The target was a polyketide cyclase/dehydrase from Pseudomonadota.

Target sequence (residues cited without a prefix): MTEVSTSIEISASADKVWAIIGGFDNLPQWLNLIRTSTLEDGGRVRRLEAVGGALIVERLLSFDEAERRFSYSHLEAPDPVTDYVSEMRVSPLDEGRCTVVWACRFTPVSVSEAEAIAHFDGIYSVGLHALKALVEG

Starting antibody Fv (heavy chain H: and light chain L:, each numbered sequentially): VH: QVQLVQSGAEVKKPGASVKVSCKASGYNFTKYMYHWVRQAPGQGLEWMGRIIPKSGITKYAPRLQDRVTMTRDTSTSTVYMELSSLRSEDTAVYYCARTDLWNIILDFYWGQGTTVTVSS VL: DVVMTQSPLSLPVTLGQPASISCKSSQSHKFYLMDAGINWFQQRPGQSPRRLIYEVSKRDSGVPDRFSGSGSGTDFTLKISRVEAEDVGVYYCMQLYPFSSTFGQGTRLEIK

Modelled complex:
Amino acid sequence: MTEVSTSIEISASADKVWAIIGGFDNLPQWLNLIRTSTLEDGGRVRRLEAVGGALIVERLLSFDEAERRFSYSHLEAPDPVTDYVSEMRVSPLDEGRCTVVWACRFTPVSVSEAEAIAHFDGIYSVGLHALKALVEG
Amino acid sequence: QVQLVQSGAEVKKPGASVKVSCKASGYNFTKYMYHWVRQAPGQGLEWMGRIIPKSGITKYAPRLQDRVTMTRDTSTSTVYMELSSLRSEDTAVYYCARTDLWNIILDFYWGQGTTVTVSS
Amino acid sequence: DVVMTQSPLSLPVTLGQPASISCKSSQSHKFYLMDAGINWFQQRPGQSPRRLIYEVSKRDSGVPDRFSGSGSGTDFTLKISRVEAEDVGVYYCMQLYPFSSTFGQGTRLEIK
């Protein structure tokens, strides 16, 4: 089981950042890799269209408002991995700063572990940097 | 007006270093990614690397990673590329270019280029 | 390292005729974002490069519809349906991906 974890420090409160990323359908607002997001199954599933036309369908596994974290899995995705589970978490450092962690685990299929790690680390790193730029203005 | 204005031409000796600047104006500098691309005389384009100014995070072409450093100064809206241990093969026009973070919506906007000549 | 190989390297074309430029990757693109990062650039004589095509097939703003891009996997193509005098220049494919980016070696288009 391969693991990836990426984090960033943001000069904003945990609540301000959570207001953006804690909405399961809100990816297009801060991650421009995702063009559209549509909720299904009572809000437990998000249907995503990514750049280049790729379809990604993800199921919410857990959601904890108090701890500012949620996790999800793939129902359908073009990534060459199985058993994909991901988590986002926002943790306060103080009243004006927080840490955002975006992590996953998976099993690579038809690609090397190094290639799969680089792929998700790249998505998460650029995505978290875009979130920081959006929030810090 | 979106502008990328690069520093002027440089003449260097082998073994020296050069630092080229690229100053952005007319937009929010830290919302974009900046690439460095060079073109030797009569040759094609070679991607050197890129920087995300908000955090300073970089990625370099593997063949150059031991000699290239990219930095930024957010207070002056400027990105820099420094190439060390110069060789005559490093003689080229050096371009900076702006894209969005995933190169999806915005123009791949180019600076005017900076000629660096490495001669003994 | 990924190598992007263009053919032909020199392309003389009669005005009004079609032109086609091939770009091949040395490695299979197993992740969908690598395909989405395929771009085509035009460099007119004496000018900085200009993007024509992004995401394999999408035309950039202000690019005439006679330019089109296509392809998948390792094989990508730029087509000009009817070459005009202003199309003279060098054309580059580029794989742009946040983790690795490379240009093809260029195709010089000339009017004969």

All structures and binding effects described here, however plausible, were computed rather than measured.

The first design combined H:S55Q, L:K58R and L:Y97V. H:S55 had hydrogen-bonded to target H129 and L:Y97 to H119, while L:K58 lay near the similarly charged R35. The substitutions were predicted to reduce affinity. The complex could not be modelled reliably, so the loss of two hydrogen bonds was only a possible cause.

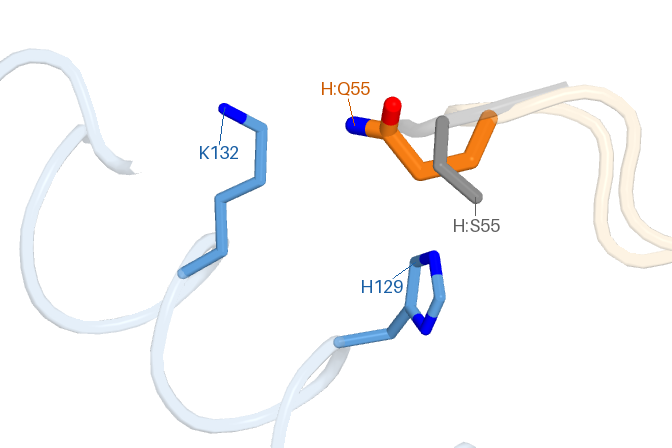
H:S55Q beside target H129 and K132, with the old side chain in gray, the new one in orange and target residues in blue. Each close-up shows one of several predicted models, with close polar atoms joined by dashes; the text counts only contacts that most of the models share.

L:L33N replaced a CDR-L1 leucine that rested against target L33 and I123. With this change, recognition of the target was expected to deteriorate. No dependable structure emerged, but a polar amide probably suited these hydrophobic neighbors poorly.

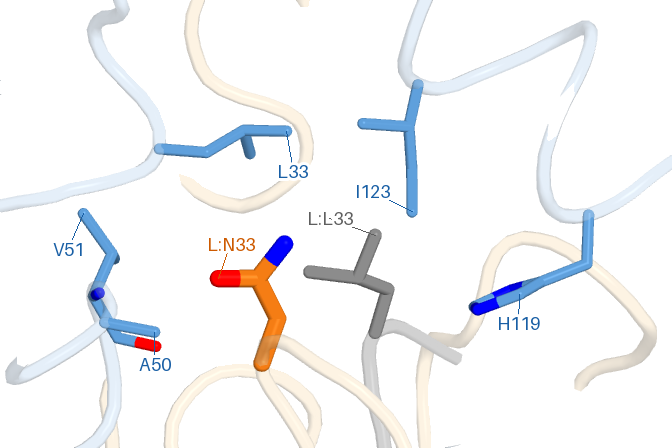
L:L33N with target L33, A50, V51, H119 and I123.

H:W102S removed a large CDR-H3 ring that touched target N32, L33 and V126. The predicted binding verdict was favorable, and this design became the parent sequence, the basis for further changes. The serine hydrogen-bonded to N32, and L:F99 shifted from G122 to A118. A small polar residue apparently fitted beside N32 better than a bulky aromatic one.

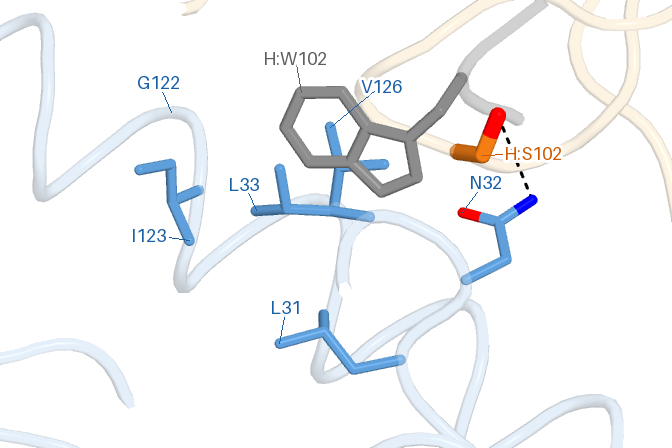
H:W102S with target N32, L33 and V126.

L:P98Y altered a CDR-L3 proline lying against target G122. If tested, it was expected to fall behind the parent sequence. Its binding geometry remained uncertain, though the proline may have held the loop in shape or occupied a space too tight for tyrosine.

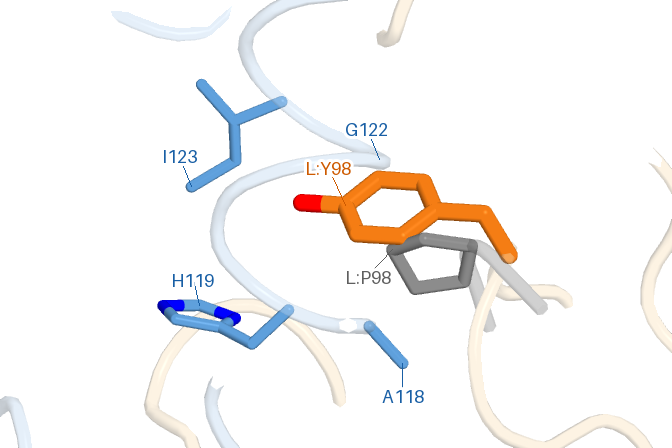
L:P98Y with target A118, H119, G122 and I123.

H:I57D, L:Y32W and L:F99N came together. H:I57 had touched target H129, L:Y32 had met L33, A50, A54, P78 and D79, and L:F99 had contacted A118. The substitutions were predicted to enhance affinity greatly, and all three entered the parent sequence.

H:D57 stayed against H129, and L:N99 hydrogen-bonded to D121. L:W32 gave up P78 and D79 but added V51, I56, H119 and I123. Nearby, L:P98 reached V126 and L:Y97 lost its bond to H119. The larger ring plausibly filled a mostly hydrophobic pocket better, while asparagine gave an acidic residue a polar partner, but no single change could be credited.

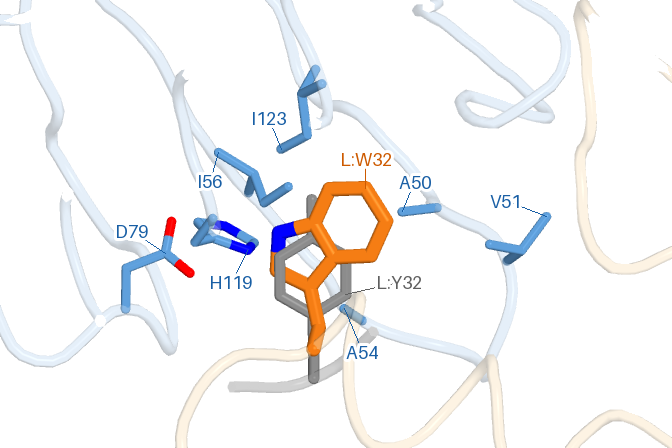
L:Y32W with target A50, V51, A54, I56, H119 and I123.

H:D57Y replaced the CDR-H2 aspartate next to target H129. With tyrosine there, recognition was predicted to deteriorate sharply. The ring touched both S125 and H129, and new contacts appeared elsewhere, but H:K54 lost K132 and L:W32 lost V51. The extra bulk may have displaced the binder, although the contacts hardly explained so large a penalty.

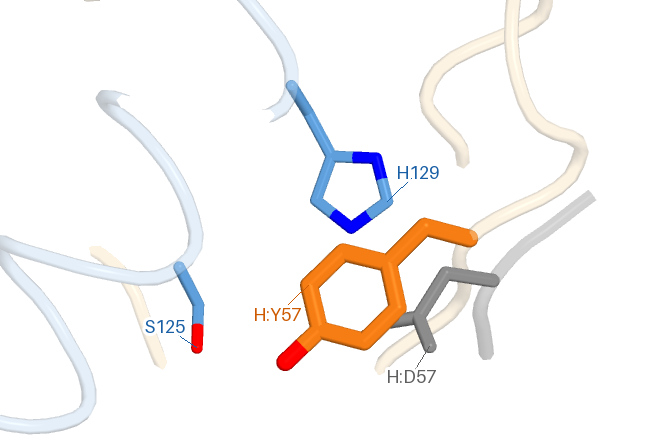
H:D57Y with target S125 and H129.

H:L101V shortened a CDR-H3 side chain that also leaned on target H129. The computed binding verdict was neutral, and the parent sequence was kept. Valine preserved the contact, while H:S102 lost its bond to N32 and gained A130. Either aliphatic residue seemed adequate here.

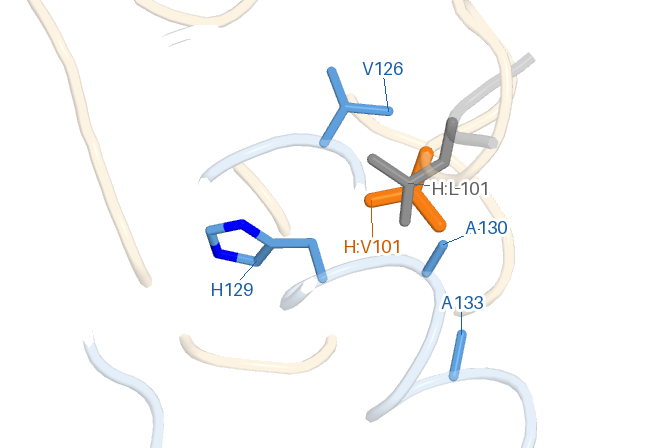
H:L101V with target V126, H129, A130 and A133.

L:Y97F removed the hydroxyl from a CDR-L3 tyrosine that by then had no lasting target contact. In a binding test, it was expected to come out level with the parent sequence, and it was not retained. Phenylalanine likewise found no stable partner, and L:P98 lost G122. The hydroxyl appeared dispensable in this background.

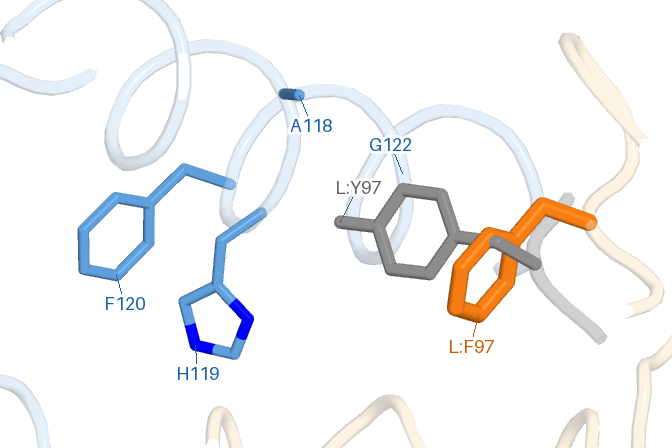
L:Y97F with target A118, H119, F120 and G122.

The next design joined H:N103D, L:W32Y and L:Y97G. H:N103 had only grazed target L33, L:W32 had occupied the pocket around A50 and I123, and L:Y97 had lacked a consistent partner. The substitutions were predicted to reduce affinity. H:D103 contacted N32 and formed a salt bridge with R35, but L:Y32 traded L33 and I123 for P78 and D79. Poorer hydrophobic packing, or a loop loosened by glycine, may have outweighed the new charge pair.

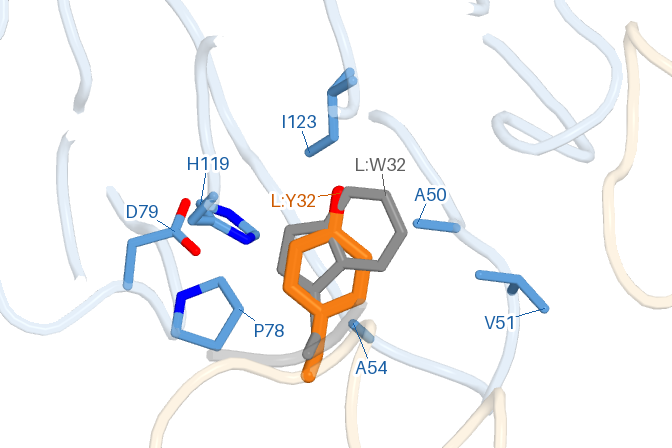
L:W32Y with target A50, V51, P78, D79 and I123.

L:W32Y also appeared with L:K30L and L:P98F. The tryptophan had sat in its pocket, L:K30 had made no persistent contact, and L:P98 had touched target G122 and V126. With these changes, recognition was expected to deteriorate severely. L:L30 reached V111 and L:F98 added L33 and I123, but L:Y32 lost L33, V51 and I123, and the bond from L:N99 to D121 disappeared. The result fitted a preference for L:W32 and L:P98, without isolating either.

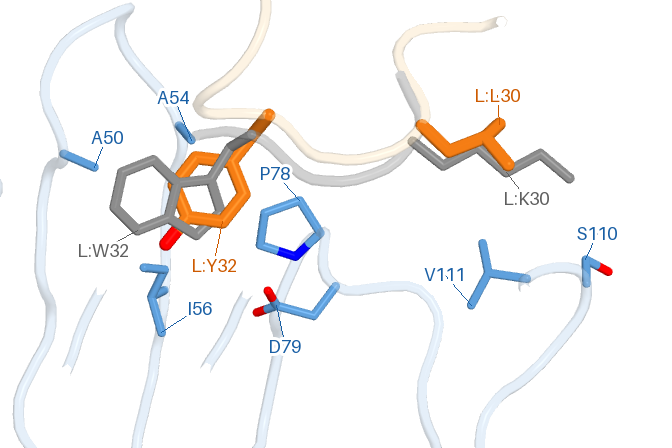
L:W32Y and L:K30L with target A50, I56, P78, D79 and V111.

H:K54D reversed the charge of a CDR-H2 lysine that touched target K132, formed a salt bridge with E136 and hydrogen-bonded to the G137 backbone. The predicted binding verdict was neutral, and lysine stayed. Aspartate lost these interactions and sat near the negative E136, so the contacts did not explain the tolerance. Solvent may have screened the charges.

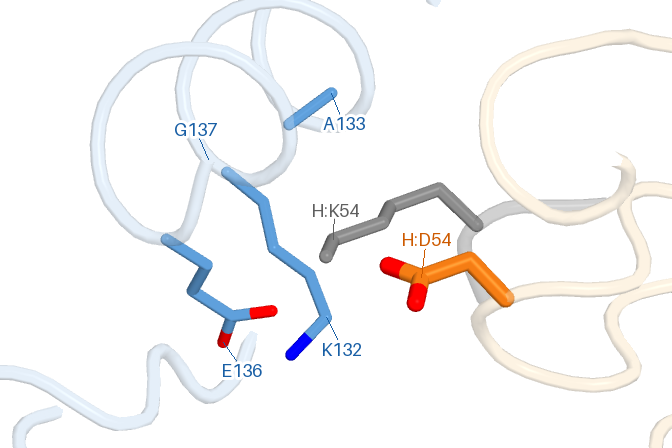
H:K54D with target K132, A133, E136 and G137.

H:D57T, L:S28R and L:F31Y were made together. H:D57 had contacted target H129, L:S28 had brushed E115, and L:F31 had nestled among P80, V111, E115, A116 and H119. If tested, the design was expected to finish far behind the parent sequence. H:T57 scarcely reached H129, L:R28 found no stable partner, and L:Y31 lost V111 and A116. The added hydroxyl perhaps disturbed a snug nonpolar fit, though the other changes could have contributed.

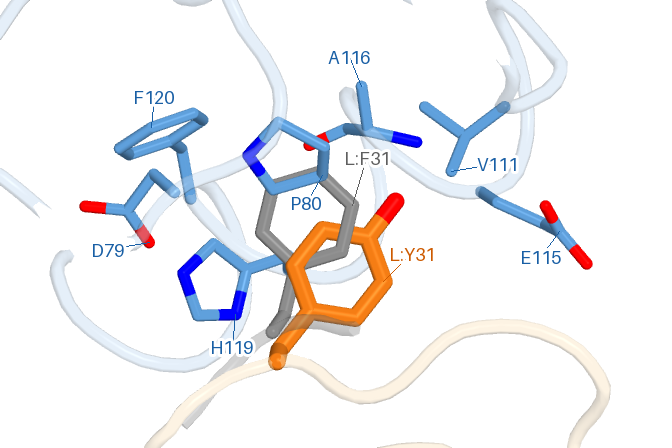
L:F31Y with target P80, V111, E115, A116 and H119.

H:I105F enlarged a CDR-H3 residue that had no regular contact with the target. The substitution was predicted to enhance affinity and joined the parent sequence. Phenylalanine reached target L33 and V51, H:S102 gained a hydrogen bond to the W30 backbone, and L:Q27 met E115. The ring probably covered hydrophobic surface beyond isoleucine's reach.

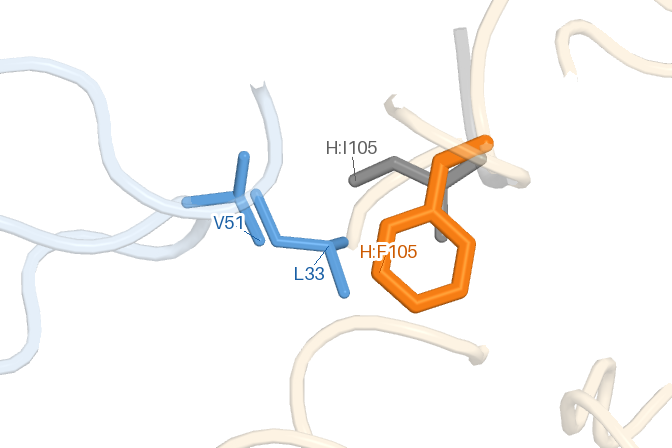
H:I105F with target L33 and V51.

H:M33L changed a CDR-H1 methionine that just skimmed target V126. Recognition was expected to continue essentially unaltered, and the change was not kept. Leucine made the same marginal contact, suggesting a minor role for this position, while L:Y97 lost a bond to the A118 backbone.

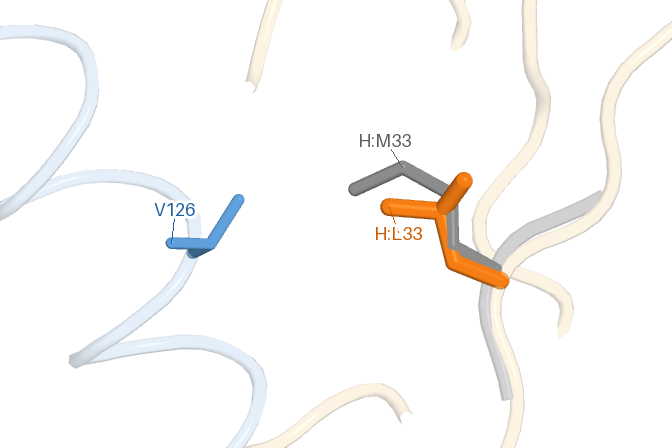
H:M33L with target V126.

The best design overall carried H:I57D, H:W102S, H:I105F, L:Y32W and L:F99N, and it was predicted to bind far better than the starting antibody.

Its sequence was: VH: QVQLVQSGAEVKKPGASVKVSCKASGYNFTKYMYHWVRQAPGQGLEWMGRIIPKSGDTKYAPRLQDRVTMTRDTSTSTVYMELSSLRSEDTAVYYCARTDLSNIFLDFYWGQGTTVTVSS VL: DVVMTQSPLSLPVTLGQPASISCKSSQSHKFWLMDAGINWFQQRPGQSPRRLIYEVSKRDSGVPDRFSGSGSGTDFTLKISRVEAEDVGVYYCMQLYPNSSTFGQGTRLEIK

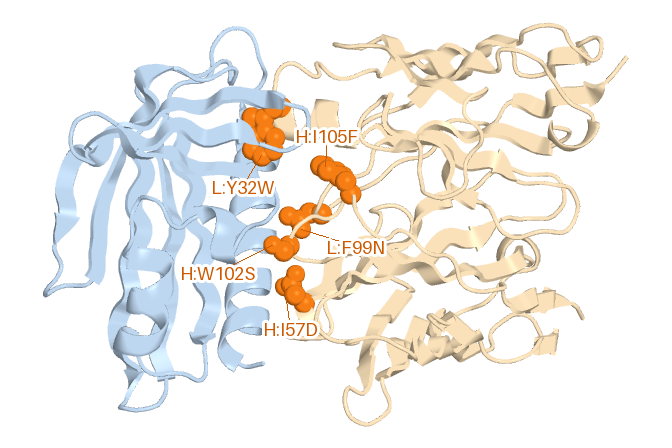
The whole final complex, with the target in pale blue, the binder in pale orange and side chains that differ from the start as orange spheres.

Against this target, the predictions favored nonpolar coverage of the surface around L33, A50, V51, I56 and I123, supplied by L:W32, L:L33 and H:F105, with L:F31 against P80, V111 and A116. They also favored compact polar residues, namely H:S102 at N32, L:N99 at D121 and H:D57 at H129, along with proline at L:98. Of the retained changes, only H:W102S and H:I105F were assessed alone, and the other three were supported as a group.

The predictions disfavored tryptophan at H:102, tyrosine at H:57 or L:98, and asparagine at L:33. Tyrosine at L:31 or L:32 was suspect, though only from combined changes. Conservative swaps at H:33, H:101 and L:97, and even charge reversal at H:54, made little difference. Overall, modelled binding seemed to depend more on well-fitted hydrophobic rings and small polar neighbors than on salt bridges or bulk alone.